Designing a minibinder for the UPF0125 protein PHAMO_230046

The target is the UPF0125 protein PHAMO_230046 from Pseudomonadota: MKVGVVYATPARQSWLTIDVPEGSTVKDAIEKSGILRQFPEIDLEAQKVGIYGKATTLEAVIEDGARIEIYRQITADPKTVRRRPREGAAPANGGAEG

The starting design is an 85-residue minibinder: RNLTEEEYEFLFEMFIREFYNYYIEEFLAEAGSKEEALEYMREFLLDRIDFILEEVFGILDEKEKEKAKKIFKRVLEREVKYLLQ

Co-folded model of the target and the binder:
């Protein structure tokens, strides 16, 4: 069956199409694709993966036509994410009052 | 380094999905629903669109940045609707 394996950085984007046996897992397809050799920084133990935008696991059995997506951990500021994003809720008085 | 529209769409689609999968729980913690959380995420990214294009993607040329901004907004609208489902 044919599946896609994708990974993208600003410098380089890769979309690989491979054939895998029926019953193959997400991990099997990633390893067979060669994408880990193209991007040595990928660490499957630390990075999330998905199929068409929805999180999955390395052990998930994939279906024909799946697009497996490897997600970089983005360094967007998580502190800003947890705060009121529209209103810019910087601590006014040093935040000592908890 | 000027990317095609298709390359920008793929790059931004992956960025938004990466952001969603790593940070949606932070928005859910402050929202009453997934729909509200995704709306917070959308607003967060739109409020920071110039920063993202400049600092995350290295797009500094004003003409190229305006092209990329239109594409980013279009992709973001599509992805928020998709991810809600």
């Amino acid at each position: 069956m044919k599946v896609g394996v994708v990974y993208a950085t600003p410098a380089r984007q890769s979309w690989l199409t491979i054939d895998v046996p029926e019953g193959s897992t997400v991990k099997d397809a990633i390893e067979k694709s060669g994408i880990l050799r193209q991007f040595p920084e990928i660490d499957l133990e630390a990075q999330k993966v998905g199929i068409y935008g929805k999180a999955t696991t390395l052990e998930a059995v994939i279906e024909d036509g799946a697009r497996i997506e490897i997600y970089r951990q983005i360094t967007a500021d998580p502190k800003t994410v947890r705060r009121r994003p529209r209103e810019g809720a910087a601590p006014a008085n040093g935040g000592a009052e908890g | 380094r000027n990317l095609t529209e298709e390359e920008y769409e793929f790059l931004f689609e992956m960025f938004i999905r990466e952001f969603y999968n790593y940070y949606i729980e932070e928005f859910l913690a402050e929202a009453g629903s997934k729909e509200e959380a995704l709306e917070y995420m959308r607003e967060f990214l739109l409020d920071r669109i110039d920063f993202i294009l400049e600092e995350v993607f290295g797009i500094l040329d004003e003409k190229e940045k305006e092209k990329a901004k239109k594409i980013f907004k279009r992709v973001l609208e599509r992805e928020v609707k998709y991810l809600l489902q």

Nothing here comes from a binding experiment; every structure and outcome is a prediction.

The first step combines E13R and E18R in the binder's first helix, where Glu13 forms a salt bridge with target Arg67, and Glu18 with target Arg72. The variant is dropped, as it is predicted to bind far worse. No reliable complex emerges, plausibly because the new arginines repel the target's own.

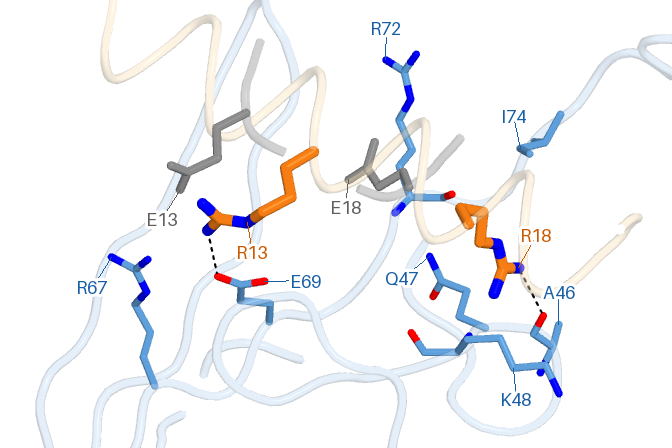
E13R and E18R near target Arg67 and Arg72, with old side chains in gray, new ones in orange and target residues in blue. In every panel, a dashed line is a polar contact in that particular model; the text counts only contacts that most of the models share.

E18D shortens the glutamate that, besides its salt bridge, hydrogen-bonds to the backbone of target Arg72 and touches target Tyr71 and Ile74. Next to the starting design, the variant is predicted to bind better, and it becomes the working design. Asp18 keeps the backbone bond and the Ile74 contact but gives up the salt bridge, suggesting that a compact fit matters more here than charge pairing.

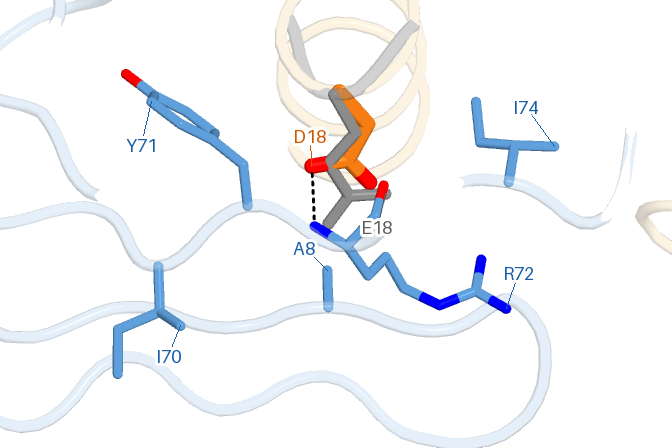
E18D beside target Tyr71, Arg72 and Ile74.

L11Y enlarges a first-helix leucine resting against target Gln13. Incorporating it is expected to reduce affinity sharply, so Leu11 stays. The tyrosine reaches target Thr9, Pro10 and Arg12 as well as Gln13, and these broader contacts do not explain the loss.

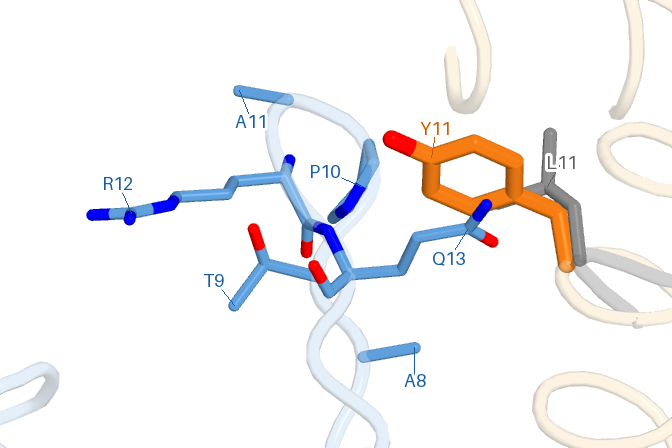
L11Y beside target Thr9, Pro10, Arg12 and Gln13.

R17T replaces a first-helix arginine that pairs with target Glu69, lies against target Gly53 and Tyr71, and sits near the like-charged target Arg67. Introducing it greatly decreases predicted affinity. Threonine still touches Gly53 and Tyr71 but cannot form the salt bridge, which seems worth more than any relief from repulsion.

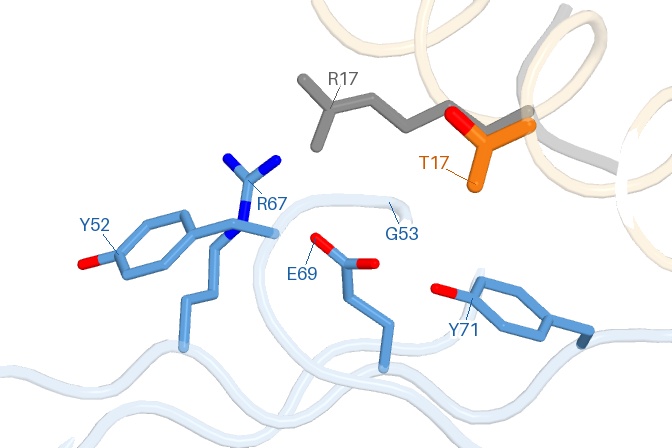
R17T among target Gly53, Arg67, Glu69 and Tyr71.

The next step pairs D18F with N21I. Both old residues hydrogen-bond to the target, Asp18 at Arg72 and Asn21 at Lys48 and Gly53. This variant is discarded, with far weaker modelled binding. The binder shifts, and although both new side chains meet target Tyr71, those hydrogen bonds disappear and binder Tyr22 loses much of its packing. Hydrophobic bulk may fit poorly here, but neither edit is tested alone.

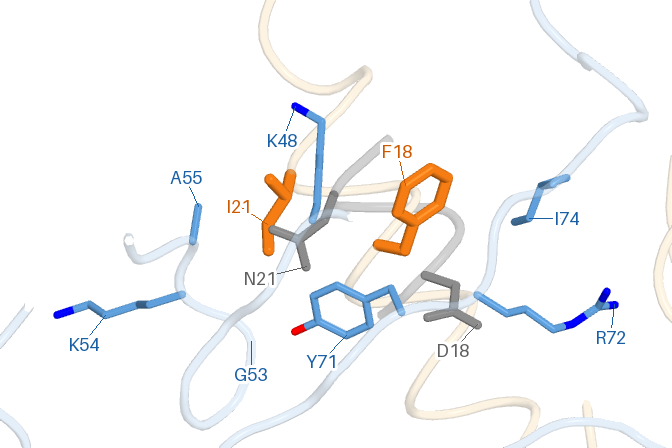
D18F and N21I with target Lys48, Gly53, Tyr71 and Arg72.

Y23I, E30Y and V56L come together. Binder Tyr23 hydrogen-bonds to target Gln73 and Ile74, Glu30 pairs with target Arg84, and Val56, in the second helix, grazes target Pro10. Next to the working design, the variant is predicted to bind worse. In a shifted pose, Ile23 meets target Ile74 and Leu56 meets Pro10, while Tyr30 finds no lasting partner. The lost polar contacts may contribute, as may binder Phe15 and Phe57 losing their packing.

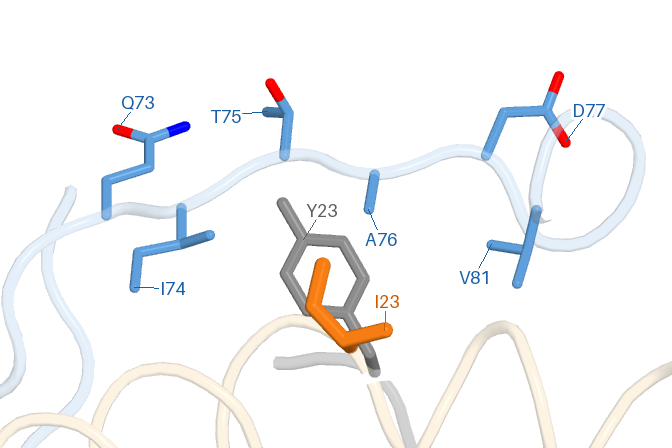
Y23I near target Gln73, Ile74 and Val81.

Next come Y22F, D47G and Q85E. Binder Tyr22 hydrogen-bonds to the backbone of target Lys48 and lies along target Tyr71 to Gln73, whereas Asp47 and Gln85 only brush the target. Incorporating these edits is expected to cut affinity substantially. Phe22 keeps the ring contacts but lacks the bonding hydroxyl, and the binder moves. That could explain the result, though glycine may also destabilize the second helix.

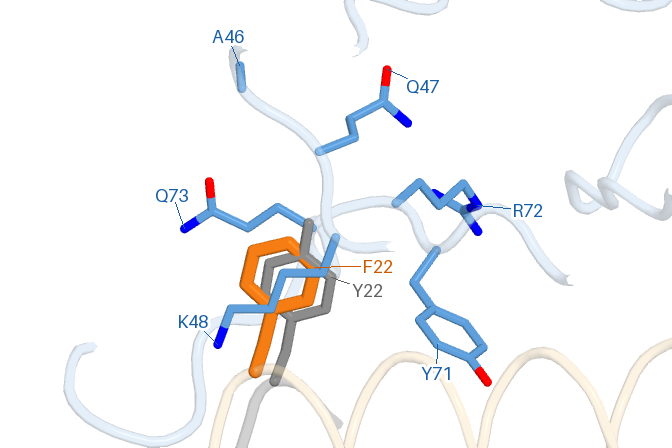
Y22F against target Lys48, Tyr71, Arg72 and Gln73.

E13D shortens the binder's partner for target Arg67. Introducing it decreases computed affinity, so Glu13 remains. Aspartate still forms the salt bridge, leaving no obvious cause; perhaps the longer glutamate reaches with better geometry.

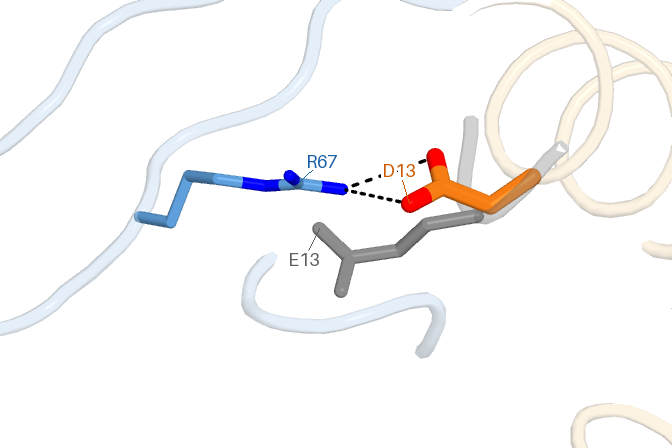
E13D beside target Arg67.

Another step joins F19L, N21D and Y82Q. Binder Phe19 lightly touches target Ile74 and Val81, Asn21 bonds to target Lys48 and Gly53, and Tyr82, in the third helix, bonds to the backbone of target Tyr52. The variant is rejected, with far worse predicted binding. No dependable pose is available to interpret, although aspartate would lack the side-chain hydrogen-bond donor that asparagine offers Gly53.

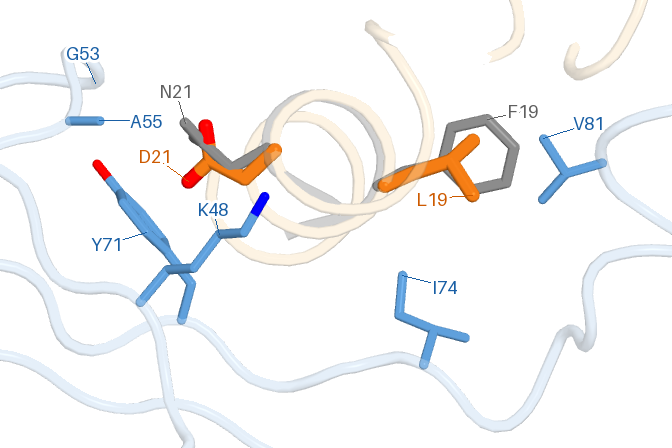
N21D and F19L, laid onto the earlier design's pose, near target Lys48, Gly53, Ile74 and Val81.

M14V alters a first-helix methionine that spans target Val6, Ala8, Glu69 and Tyr71. Compared with the working design, the variant is modelled to bind far worse. Valine reaches only Ala8 and the binder shifts, so this site probably needs a longer hydrophobic side chain.

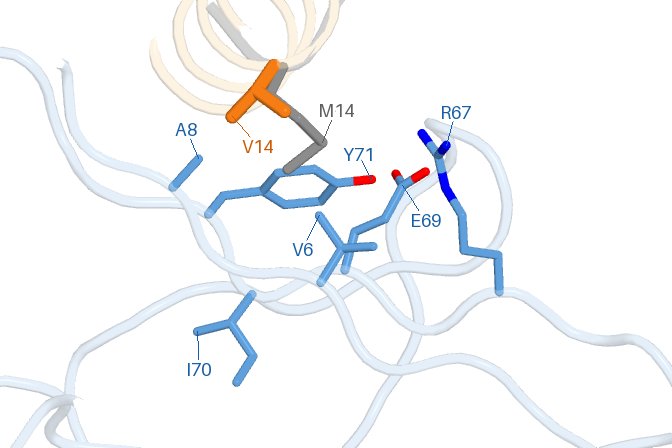
M14V among target Val6, Ala8, Glu69 and Tyr71.

R17V and Y82V change the binder residues that pair with target Glu69 and bond to target Tyr52. Incorporating both is predicted to reduce affinity greatly. The binder has no convincing placement, perhaps because valine's side chain can supply neither polar interaction.

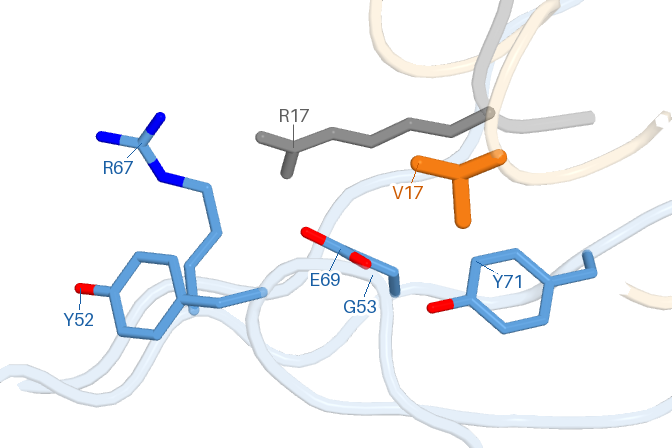
R17V near target Tyr52, Gly53, Glu69 and Tyr71.

D18S and F57L replace the aspartate bonded to the backbone of target Arg72 and a second-helix phenylalanine resting on target Pro10. Introducing them increases predicted affinity, and both join the working design. Ser18 retains the backbone bond and adds contact with target Tyr71, while Leu57 still covers Pro10. Binder Leu11 moves onto target Thr9 and Pro10, and binder Tyr82 settles against target Tyr52. This fits a preference for a small polar residue at position 18, though either edit could be responsible.

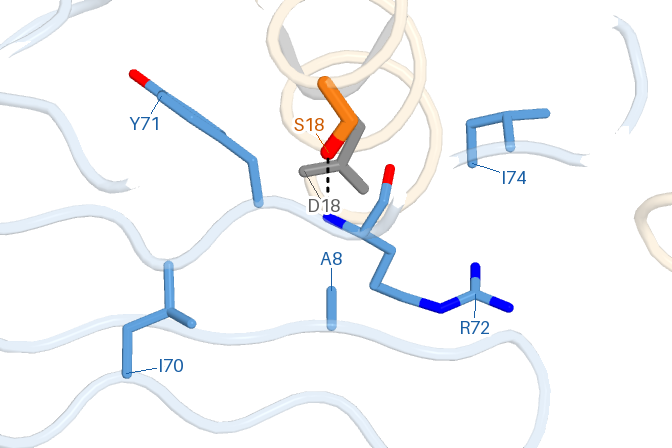
D18S beside target Tyr71, Arg72 and Ile74.

L11Y is now combined with Y22R and E30I. Binder Leu11 touches target Ala8 to Pro10, Tyr22 sits against target Lys48 and Tyr71 to Gln73, and Glu30 has no regular partner. The variant is set aside, as its computed binding is far worse. The pose changes, with Arg22 leaving the tyrosine's site for target Ile74, Tyr11 reaching target Gln13, and Ile30 unengaged. Losing the ring at position 22 may compound an edit that already fares badly alone.

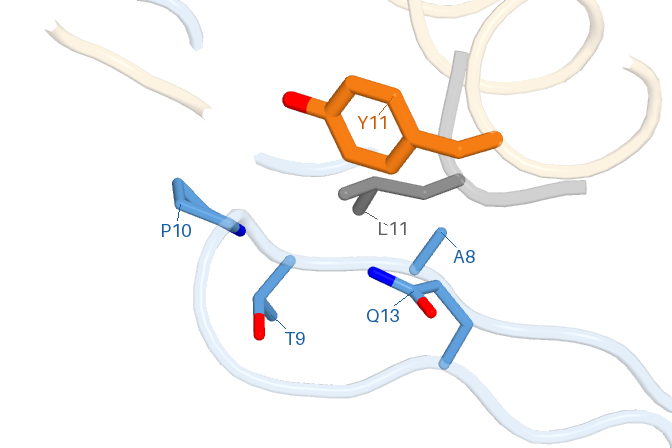
L11Y near target Ala8, Thr9, Pro10 and Gln13.

Y22Q and Y23Q exchange neighboring binder tyrosines, the first bonded to the backbone of target Lys48 and the second to that of target Ile74. Against the working design, the variant is predicted to bind worse. Gln22 finds backbone bonds at target Arg72 and Ile74, while Gln23 only skims Ile74. The new bonds apparently do not make up for the lost aromatic packing.

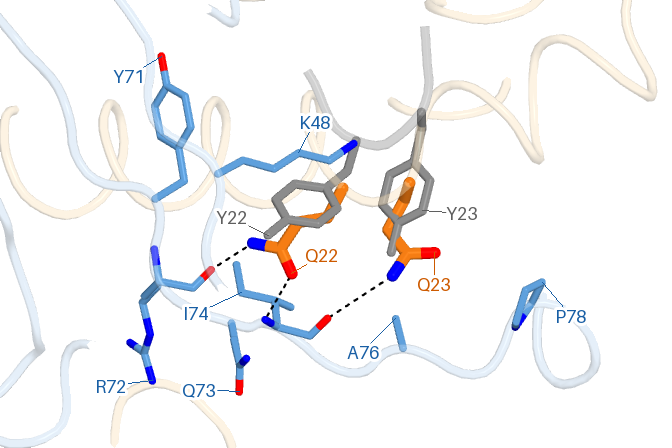
Y22Q and Y23Q with target Lys48, Arg72, Gln73 and Ile74.

Y82R swaps out the binder tyrosine that both leans on target Tyr52 and bonds to its backbone. Incorporating it is expected to lower affinity steeply. Arginine makes only glancing contact with target Tyr52 and Gly53, and binder Asn21 and Leu83 lose their hold on Gly53. The tyrosine may therefore steady this whole patch.

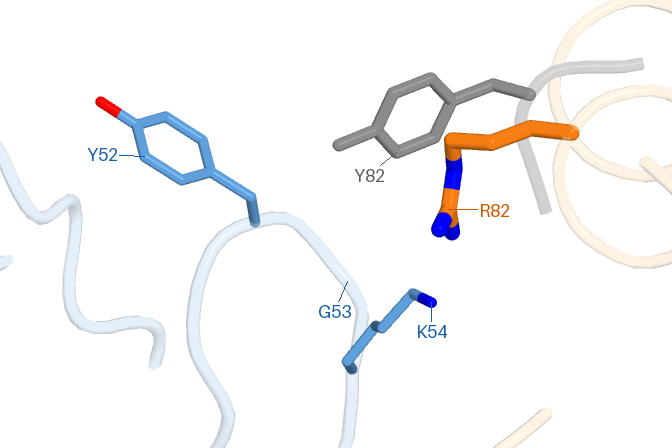
Y82R beside target Tyr52, Gly53 and Lys54.

M14L and N21M replace the methionine spanning the target's strands and the asparagine bonded to target Gly53. Introducing them leaves predicted affinity about the same, and the working design is unchanged. Leu14 covers target Val6 to Ala8 and Glu69, much more than valine does. Met21 trades the Gly53 hydrogen bond for packing along target Gly53 to Ala55. Both edits may be tolerated, or their effects may cancel.

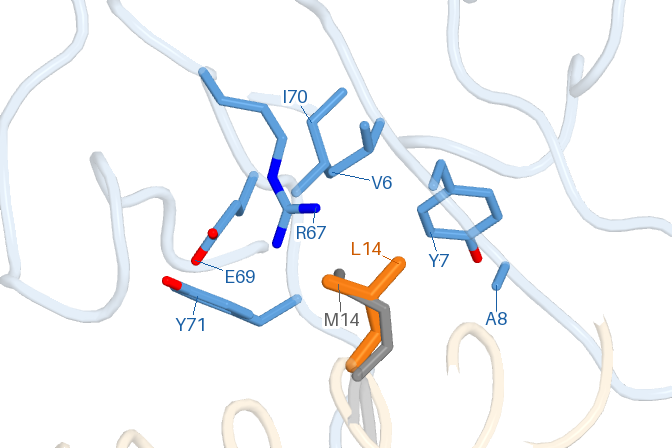
M14L among target Val6, Tyr7, Ala8 and Glu69.

Y23N, Y40L and V56E follow. Binder Tyr23 bonds to target Ile74 and touches target Asp77 and Pro78, Tyr40 in the second helix makes no consistent contact, and Val56 grazes target Pro10 and Ile74 to Ala76. The variant is a keeper, predicted to bind better. The binder shifts, and Glu56 lies against target Ile74 and Thr75 while hydrogen-bonding to the backbone of Thr75 and Ala76. Binder Phe19 and Phe51 also gain contacts on this loop, whereas Asn23 and Leu40 have no stable target partner. A firmer grip on the loop is a plausible reason, but no single edit is isolated.

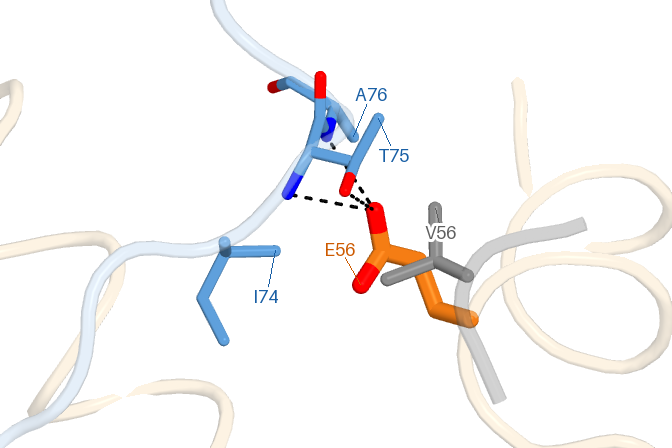
V56E beside target Ile74, Thr75 and Ala76.

The best design carries E18S (by way of aspartate), Y23N, Y40L, V56E and F57L, and is predicted to bind far better than the start, with a confidently modelled interface. Its sequence is: RNLTEEEYEFLFEMFIRSFYNYNIEEFLAEAGSKEEALELMREFLLDRIDFILEEELGILDEKEKEKAKKIFKRVLEREVKYLLQ

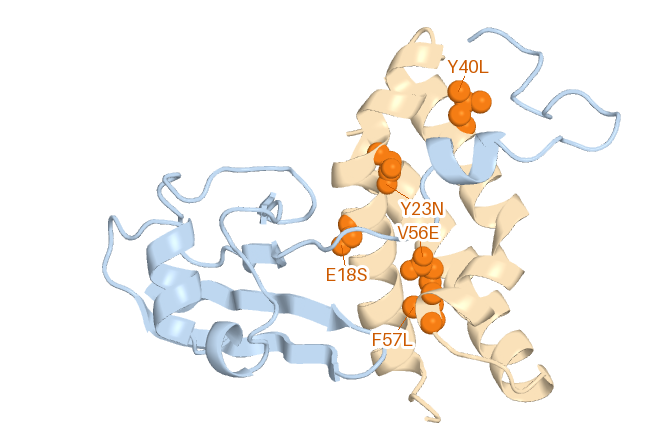
The final complex, with the target in pale blue, the binder in pale orange and side chains that differ from the start as orange spheres.

The predictions favor a binder whose first helix carries most of the interface. Its Phe10, Leu11 and Met14 cover the target around Val6, Ala8, Pro10 and Trp15, and position 14 seems to need a hydrophobic side chain longer than valine. Binder Glu13 and Arg17 supply long, complementary charges for target Arg67 and Glu69. Position 18 does best small and polar, bonded to the backbone of target Arg72. Binder Asn21 and Tyr22 hold the region around target Lys48, Gly53 and Tyr71, with methionine a possible alternative at 21.

From the other helices, the predictions favor binder Tyr82 against target Tyr52 and, on evidence from combined edits only, Leu57 on target Pro10 and Glu56 along target Thr75 and Ala76. They argue against tyrosine at binder position 11, shortening the charged side chains at 13 or 17, placing arginines opposite both target Arg67 and Arg72, and giving up Tyr82 or, less certainly, Tyr22.